The target was the CRISPR-associated endoribonuclease Cas2 from Desulfovibrio: MDGHYLVLYDIADNRRLARAASIVLDYGVRVQRSVYEVYLTQHTLQVLQCRLAAVIDPEEDGVKIFPLCESCAGRRRACGATLPQASEPLPWTVI

The starting design was an 83-residue minibinder: SRALVIRVYRQTVRFVRRFKRRHPRIHAIVFVERDKNGNYVIRILIELPSRREGRIFERLLRRFVRRLGLPSSIRIRLEMFFN

Predicted starting complex, target first:
């Protein structure tokens, strides 16, 4: 699912930590130590996952990627208002 | 309208890119969303290395937004992170 994601990791080694940070910053911004908000397509989600897998140690490191639900309140389940039509995706740019 | 918000979005992206040329250590996301009332919001998430650069960015952004003359149906919102 294309959209906004939260990326968190806990990496035990400083070199691997620096490499992981460099990778994730290609897709978004660091909002806390080892916590990022990113925008991904389905393709770039897979690419990000593969790039992170190549630098982490699965025995010592952990990575979690969560979709951020941007409109759970907007999907308040037919509260009577006309639901927005998502005819075209809204744009985003990583700088 | 959608066409208007896309034009404003593109201008906002160019503004942030210009700022990055002078402040190359920042990272940013600019994106469009709709709020609960269906209004368009252009969000800027920006990571800066110092609060001083944040104050400069905010001042420049305020001037940029003022020159745009946005209708009430379009807002630009800023979130800053310092690392």
């Amino acid at each position: 699912m294309d959209g906004h994601y939260l990326v968190l990791y806990d990496i035990a080694d400083n070199r691997r930590l620096a490499r992981a940070a460099s990778i994730v910053l290609d897709y978004g911004v660091r909002v806390q130590r080892s916590v990022y908000e990113v925008y991904l397509t389905q393709h770039t989600l897979q690419v990000l996952q593969c790039r992170l897998a190549a630098v982490i140690d699965p025995e010592e490191d952990g990575v979690k990627i969560f979709p951020l639900c941007e409109s759970c309140a907007g999907r308040r389940r037919a509260c009577g208002a006309t639901l927005p039509q998502a005819s075209e995706p809204l744009p985003w740019t990583v700088i | 309208s959608r066409a208007l918000v896309i034009r404003v979005y593109r201008q906002t992206v160019r503004f942030v890119r210009r700022f990055k040329r002078r402040h190359p250590r920042i990272h940013a996301i600019v994106f469009v969303e709709r709020d609960k009332n269906g209004n368009y919001v252009i969000r800027i998430l920006i990571e800066l290395p110092s609060r001083r650069e944040g104050r400069i960015f905010e001042r420049l952004l305020r001037r940029f937004v003022r020159r745009l003359g946005l209708p009430s149906s379009i807002r630009i919102r800023l979130e800053m992170f310092f690392n």

In the starting model, the binder's first strand paired with the target's C-terminal stretch, from P91 to I95, and its first helix lay over the same residues. The binder's sheet also reached the target's L25, V29 and Y39. All structures and outcomes here were computed, and none has been tested in the lab.

The first variant was Y9F+E33Q. The binder's Y9 had rested on the target's P91 and W92 and hydrogen-bonded to W92 and T93, while E33 only grazed the target. Together, the substitutions strengthened predicted binding and were carried forward. F9 lay against all three residues, and Q33 hydrogen-bonded to the target backbone at L25 and G28. Either change could have been responsible.

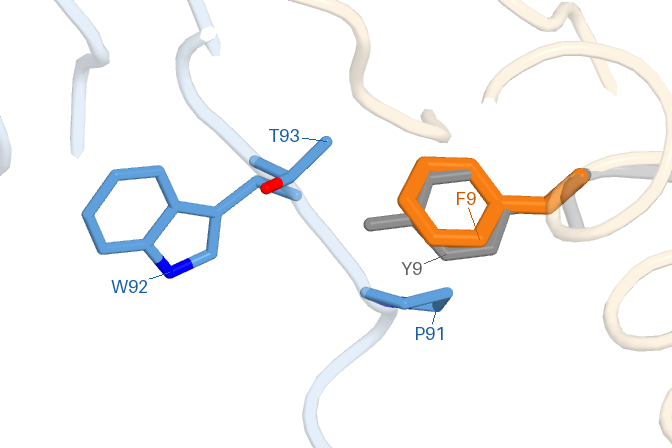
Y9F beside the target's P91, W92 and T93, with the old side chain gray, the new one orange and target residues blue. In every panel, a dashed line is a polar contact in that particular model; only those that persist from model to model count as bonds in the text.

Next came H27Y+E47I. The binder's H27 had hydrogen-bonded to the target's D2 and I95 backbone, and E47 to the target's T41. The pair rendered the binder far less potent in the prediction. The tyrosine only brushed I95, and I47 touched the target's H43 and T44 but could not replace the hydrogen bond. Lost polar contacts may have contributed.

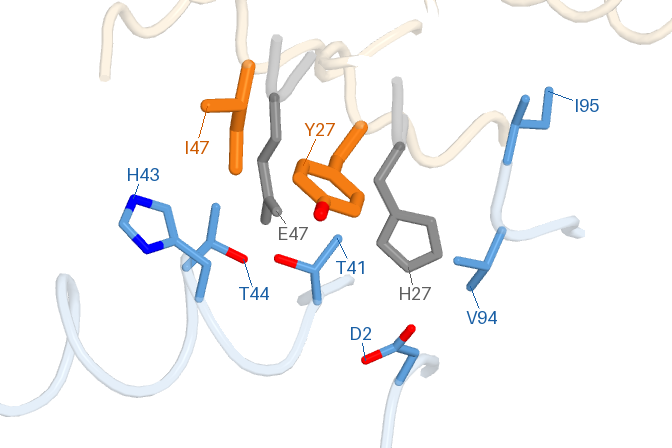
H27Y+E47I with the target's D2, T41, H43, T44 and I95.

A28M+I29K altered the binder's first strand, where A28 paired with the target's I95 backbone and I29 nestled among its Y39, L40, T41 and V94. This variant was predicted to bind far less favorably than the best design so far. No reliable pose emerged. Burying a charge among largely nonpolar neighbors is costly, though the bulkier methionine may also have interfered.

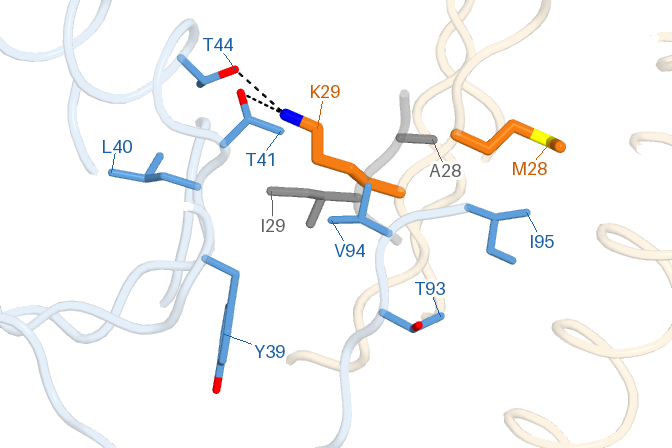
A28M+I29K near the target's Y39, L40, T41, V94 and I95.

The binder's R43 formed a salt bridge with the target's D26 and hydrogen-bonded to the backbone there and at L25. R43P weakened predicted binding. Proline kept no lasting contact, so the missing charge pair was a likely cause, perhaps along with proline's poor fit in a strand.

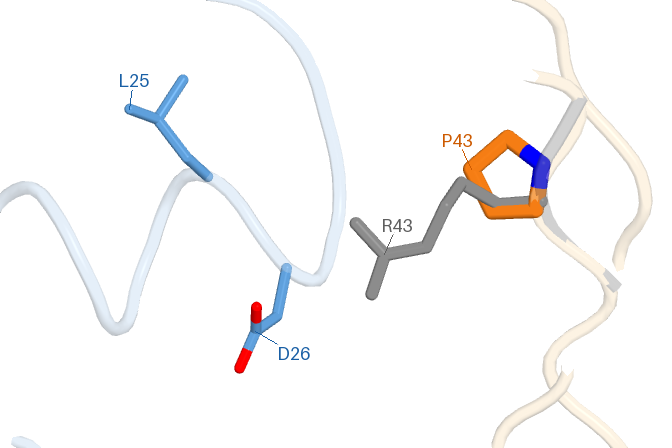
R43P opposite the target's L25 and D26.

F81N replaced a binder ring that leaned on the target's H43 and T44. It made the binder neither more nor less potent in the model and was not kept. Asparagine lost touch with the target, suggesting that the ring's contacts had contributed little.

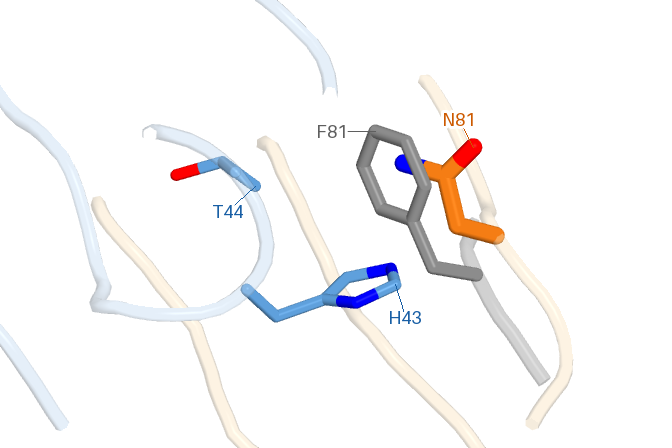
F81N near the target's H43 and T44.

H27N changed the binder histidine that touched the target's D2, T41 and I95. The variant was computed to bind about as favorably as the best design so far, which stayed in place. N27 only skimmed I95, so the histidine's contacts seemed dispensable. That pointed to E47I, or to tyrosine's bulk, as the trouble in H27Y+E47I.

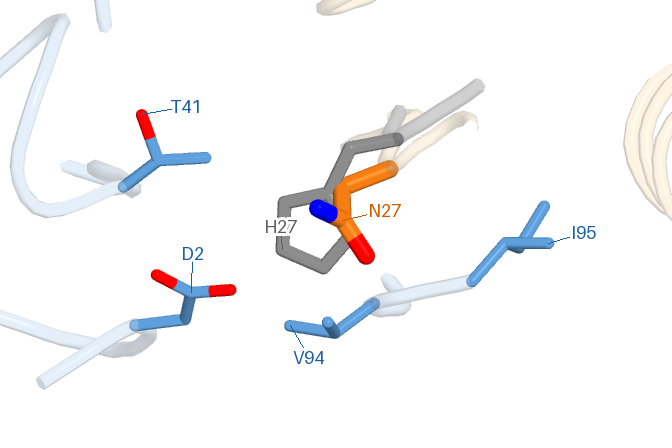
H27N with the target's D2, T41 and I95.

F9N swapped out the binder ring covering the target's P91, W92 and T93. The substitution weakened computed binding. Asparagine kept only a faint contact with P91 and was probably too small and polar to cover this patch.

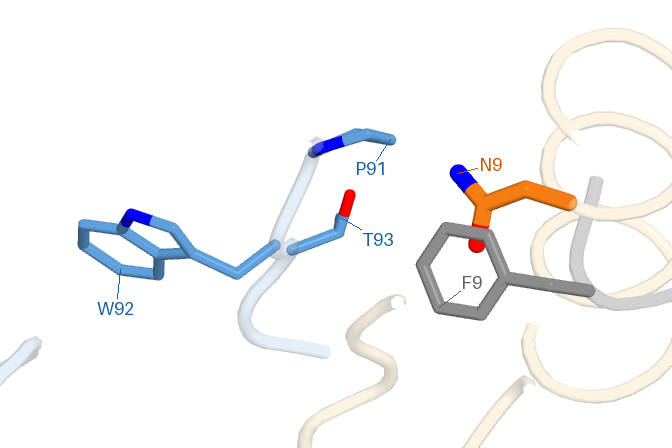
F9N beside the target's P91, W92 and T93.

A28Y+I29N revisited the binder's backbone pairing with the target's I95 and its side-chain contact around Y39. The binder was predicted to be far less potent. Again the model found no dependable pose. Both variants at these positions had enlarged residue 28 and made residue 29 polar, so the two effects could not be separated.

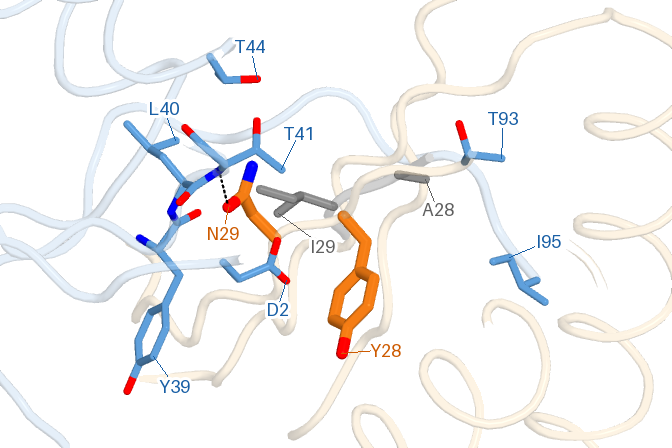
A28Y+I29N near the target's Y39, L40, T41 and I95.

I29V trimmed one carbon from the binder side chain touching the target's Y39, L40, T41 and V94. This variant was predicted to bind more favorably, and it became the best design so far. Valine touched only Y39 and L40. Fewer contacts do not explain a gain, but the smaller residue may have fitted a tight space with less strain.

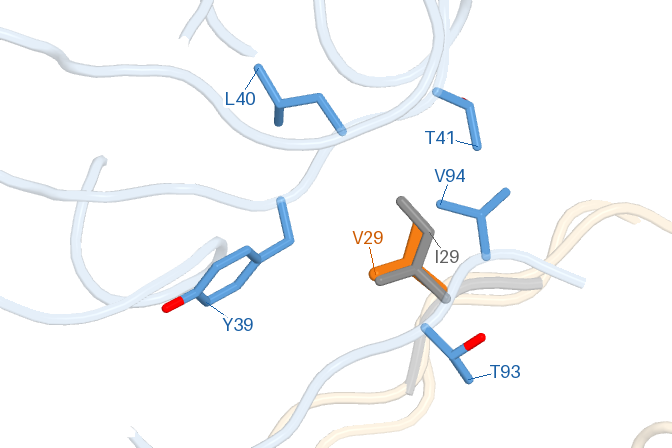
I29V among the target's Y39, L40, T41 and V94.

V29T put a hydroxyl into the binder's contact with the target's Y39 and L40. It weakened predicted binding. Threonine gained a hydrogen bond to the Y39 backbone but lost L40. Since it is shaped much like valine, this position appeared to prefer a nonpolar surface to an extra hydrogen bond.

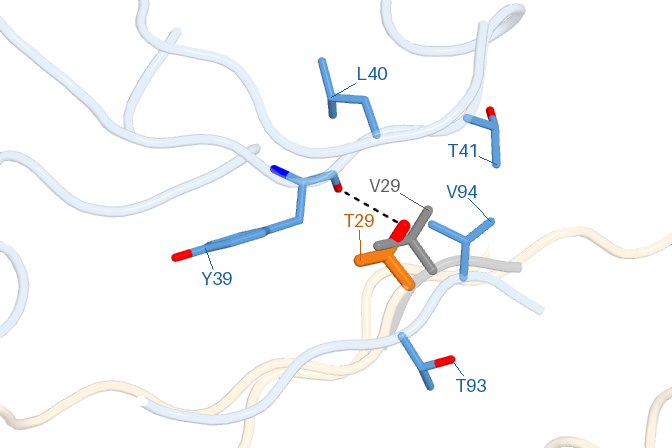
V29T beside the target's Y39 and L40.

Q11R+R43N changed a binder helix residue with no regular target contact, along with the arginine paired with the target's D26. It left the binder far less potent in the model. Neither new residue held on to the target. The lost salt bridge was the natural suspect, although Q11R was never tested alone.

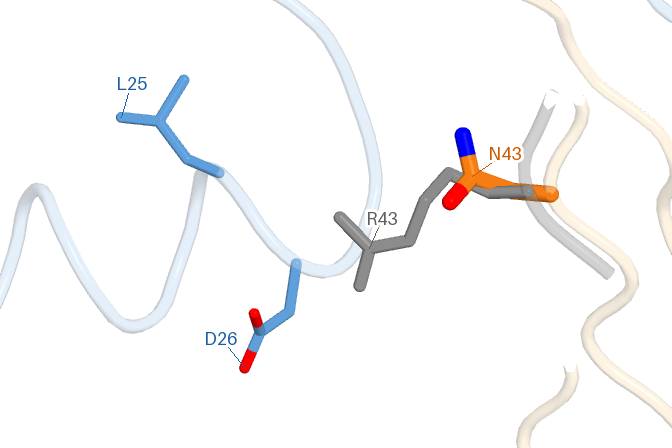
R43N, from Q11R+R43N, opposite the target's L25 and D26.

F9Y+V29I restored two starting residues, replacing the binder's phenylalanine over the target's P91 to T93 and its valine against Y39 and L40. The variant's modelled binding was less favorable than that of the best design so far. Y9 regained its hydrogen bonds and I29 its wider reach. Isoleucine had already trailed valine, so this said little about tyrosine itself.

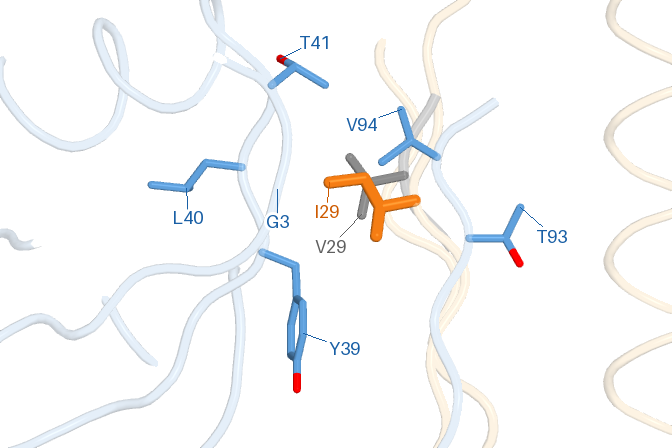
V29I, from F9Y+V29I, among the target's Y39, L40, T41 and V94.

R43Y offered an aromatic ring in place of the binder's salt bridge to the target's D26. It greatly weakened predicted binding. Tyrosine hardly reached D26, and the binder's V29, F31 and L45 each lost a contact as well. Size alone apparently could not stand in for positive charge.

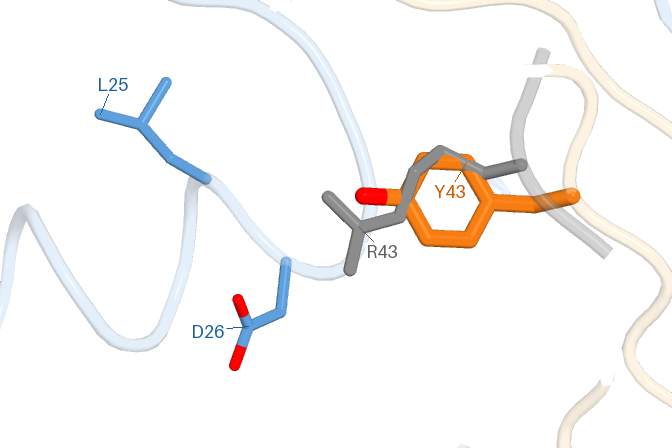
R43Y opposite the target's L25 and D26.

F81Y added a hydroxyl to the binder ring resting on the target's H43 and T44. It rendered the binder more potent in the prediction and was carried forward. Y81 kept those contacts, reached the target's V47 and hydrogen-bonded to the target's Y27. Because removing the ring had mattered little, the gain probably came from this added reach and bond.

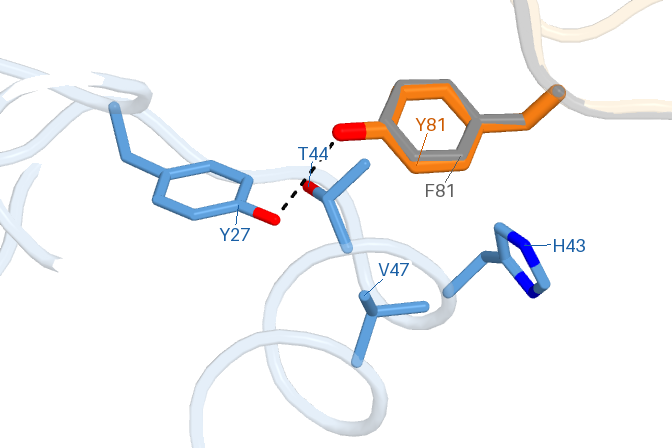
F81Y with the target's Y27, H43, T44 and V47.

I74A shortened a residue in the binder's third strand that had no sustained contact with the target. This variant was predicted to bind far less favorably than the best design so far. Alanine made no lasting contact either, while several contacts elsewhere shifted. The isoleucine may have supported the binder's own fold.

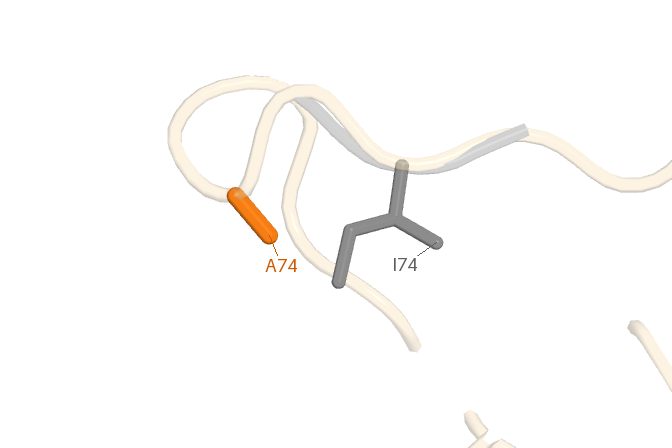
I74A, with no target residue close enough to be drawn.

Q33R+R43E replaced the binder glutamine bonded to the target backbone at L25 and G28, and the arginine paired with D26. The substitutions sharply weakened computed binding. Both new side chains made only glancing contacts. Glutamate would be expected to repel D26, but the loss of Q33's hydrogen bonds could also have counted.

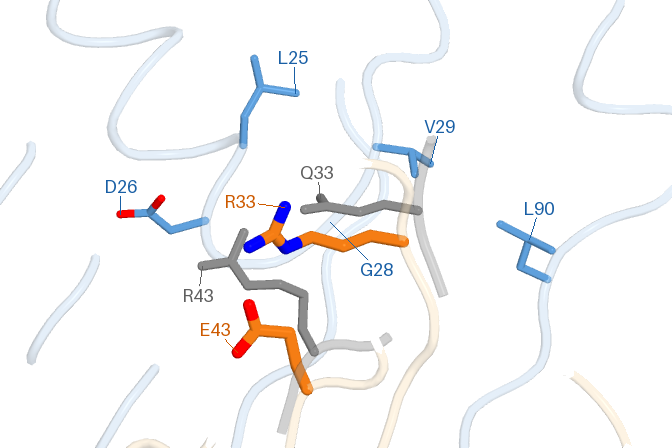
Q33R+R43E near the target's L25, D26 and G28.

K20I+H27R changed a binder lysine lying against the target's I95 and the histidine touching its D2 and T41. The pair made the binder more potent in the model, and both were kept. I20 stayed on I95, while R27 formed a salt bridge with D2 and hydrogen-bonded to the I95 backbone. Either the charge pair or the more nonpolar cover for I95 could have helped.

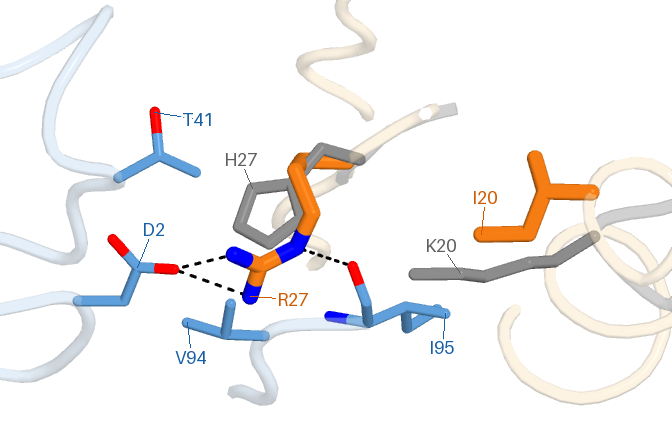
K20I+H27R with the target's D2, T41 and I95.

I20T put a smaller, more polar residue at that binder contact with the target's I95. The variant was computed to bind about as favorably as the best design so far and was not adopted. Threonine still touched I95. This tolerance hinted that R27 had driven the previous gain, without proving it.

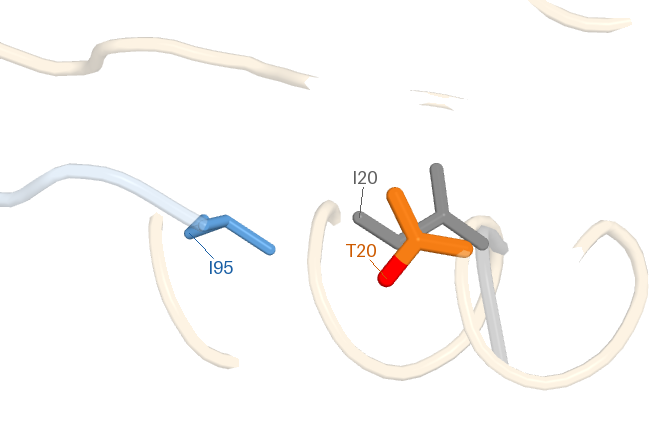
I20T against the target's I95.

The best design overall carried Y9F+K20I+H27R+I29V+E33Q+F81Y. It was predicted to bind far better than the starting design, with a confidently modelled interface: SRALVIRVFRQTVRFVRRFIRRHPRIRAVVFVQRDKNGNYVIRILIELPSRREGRIFERLLRRFVRRLGLPSSIRIRLEMYFN

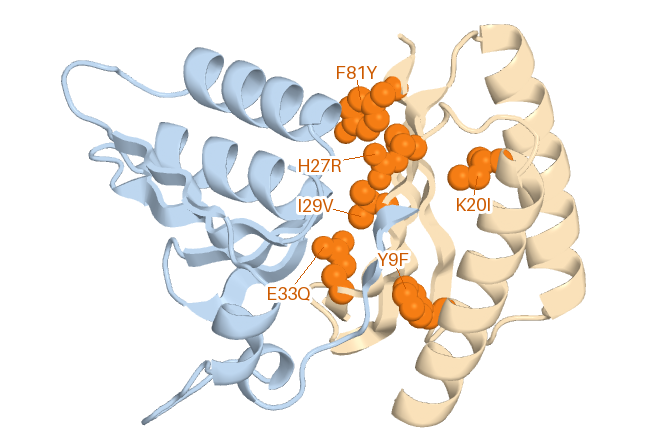
The final complex, with the target pale blue, the binder pale orange and side chains that differ from the start as orange spheres.

For this target, the predictions favored a binder strand paired with the target's P91, T93 and I95 through the backbone of A28, V30 and V32. Around that pairing, they favored a ring at binder position 9 to cover the target's P91 to T93, and a small nonpolar valine at 29 against its Y39 and L40. Arginine at 43, facing the target's D26, beat every alternative tried, and tyrosine at 81 did best by the target's Y27 and V47. Glutamine at 33 for the target backbone, arginine at 27 for D2 and glutamate at 47 for T41 also belonged to the preferred design, though their individual contributions were not isolated. Position 20 accepted isoleucine or threonine.

The predictions disfavored giving up the positive charge at binder position 43, putting a small polar residue at 9, and making 29 polar, especially alongside a bulky residue at 28. They also argued against shrinking the binder's I74, which mattered even without a direct hold on the target.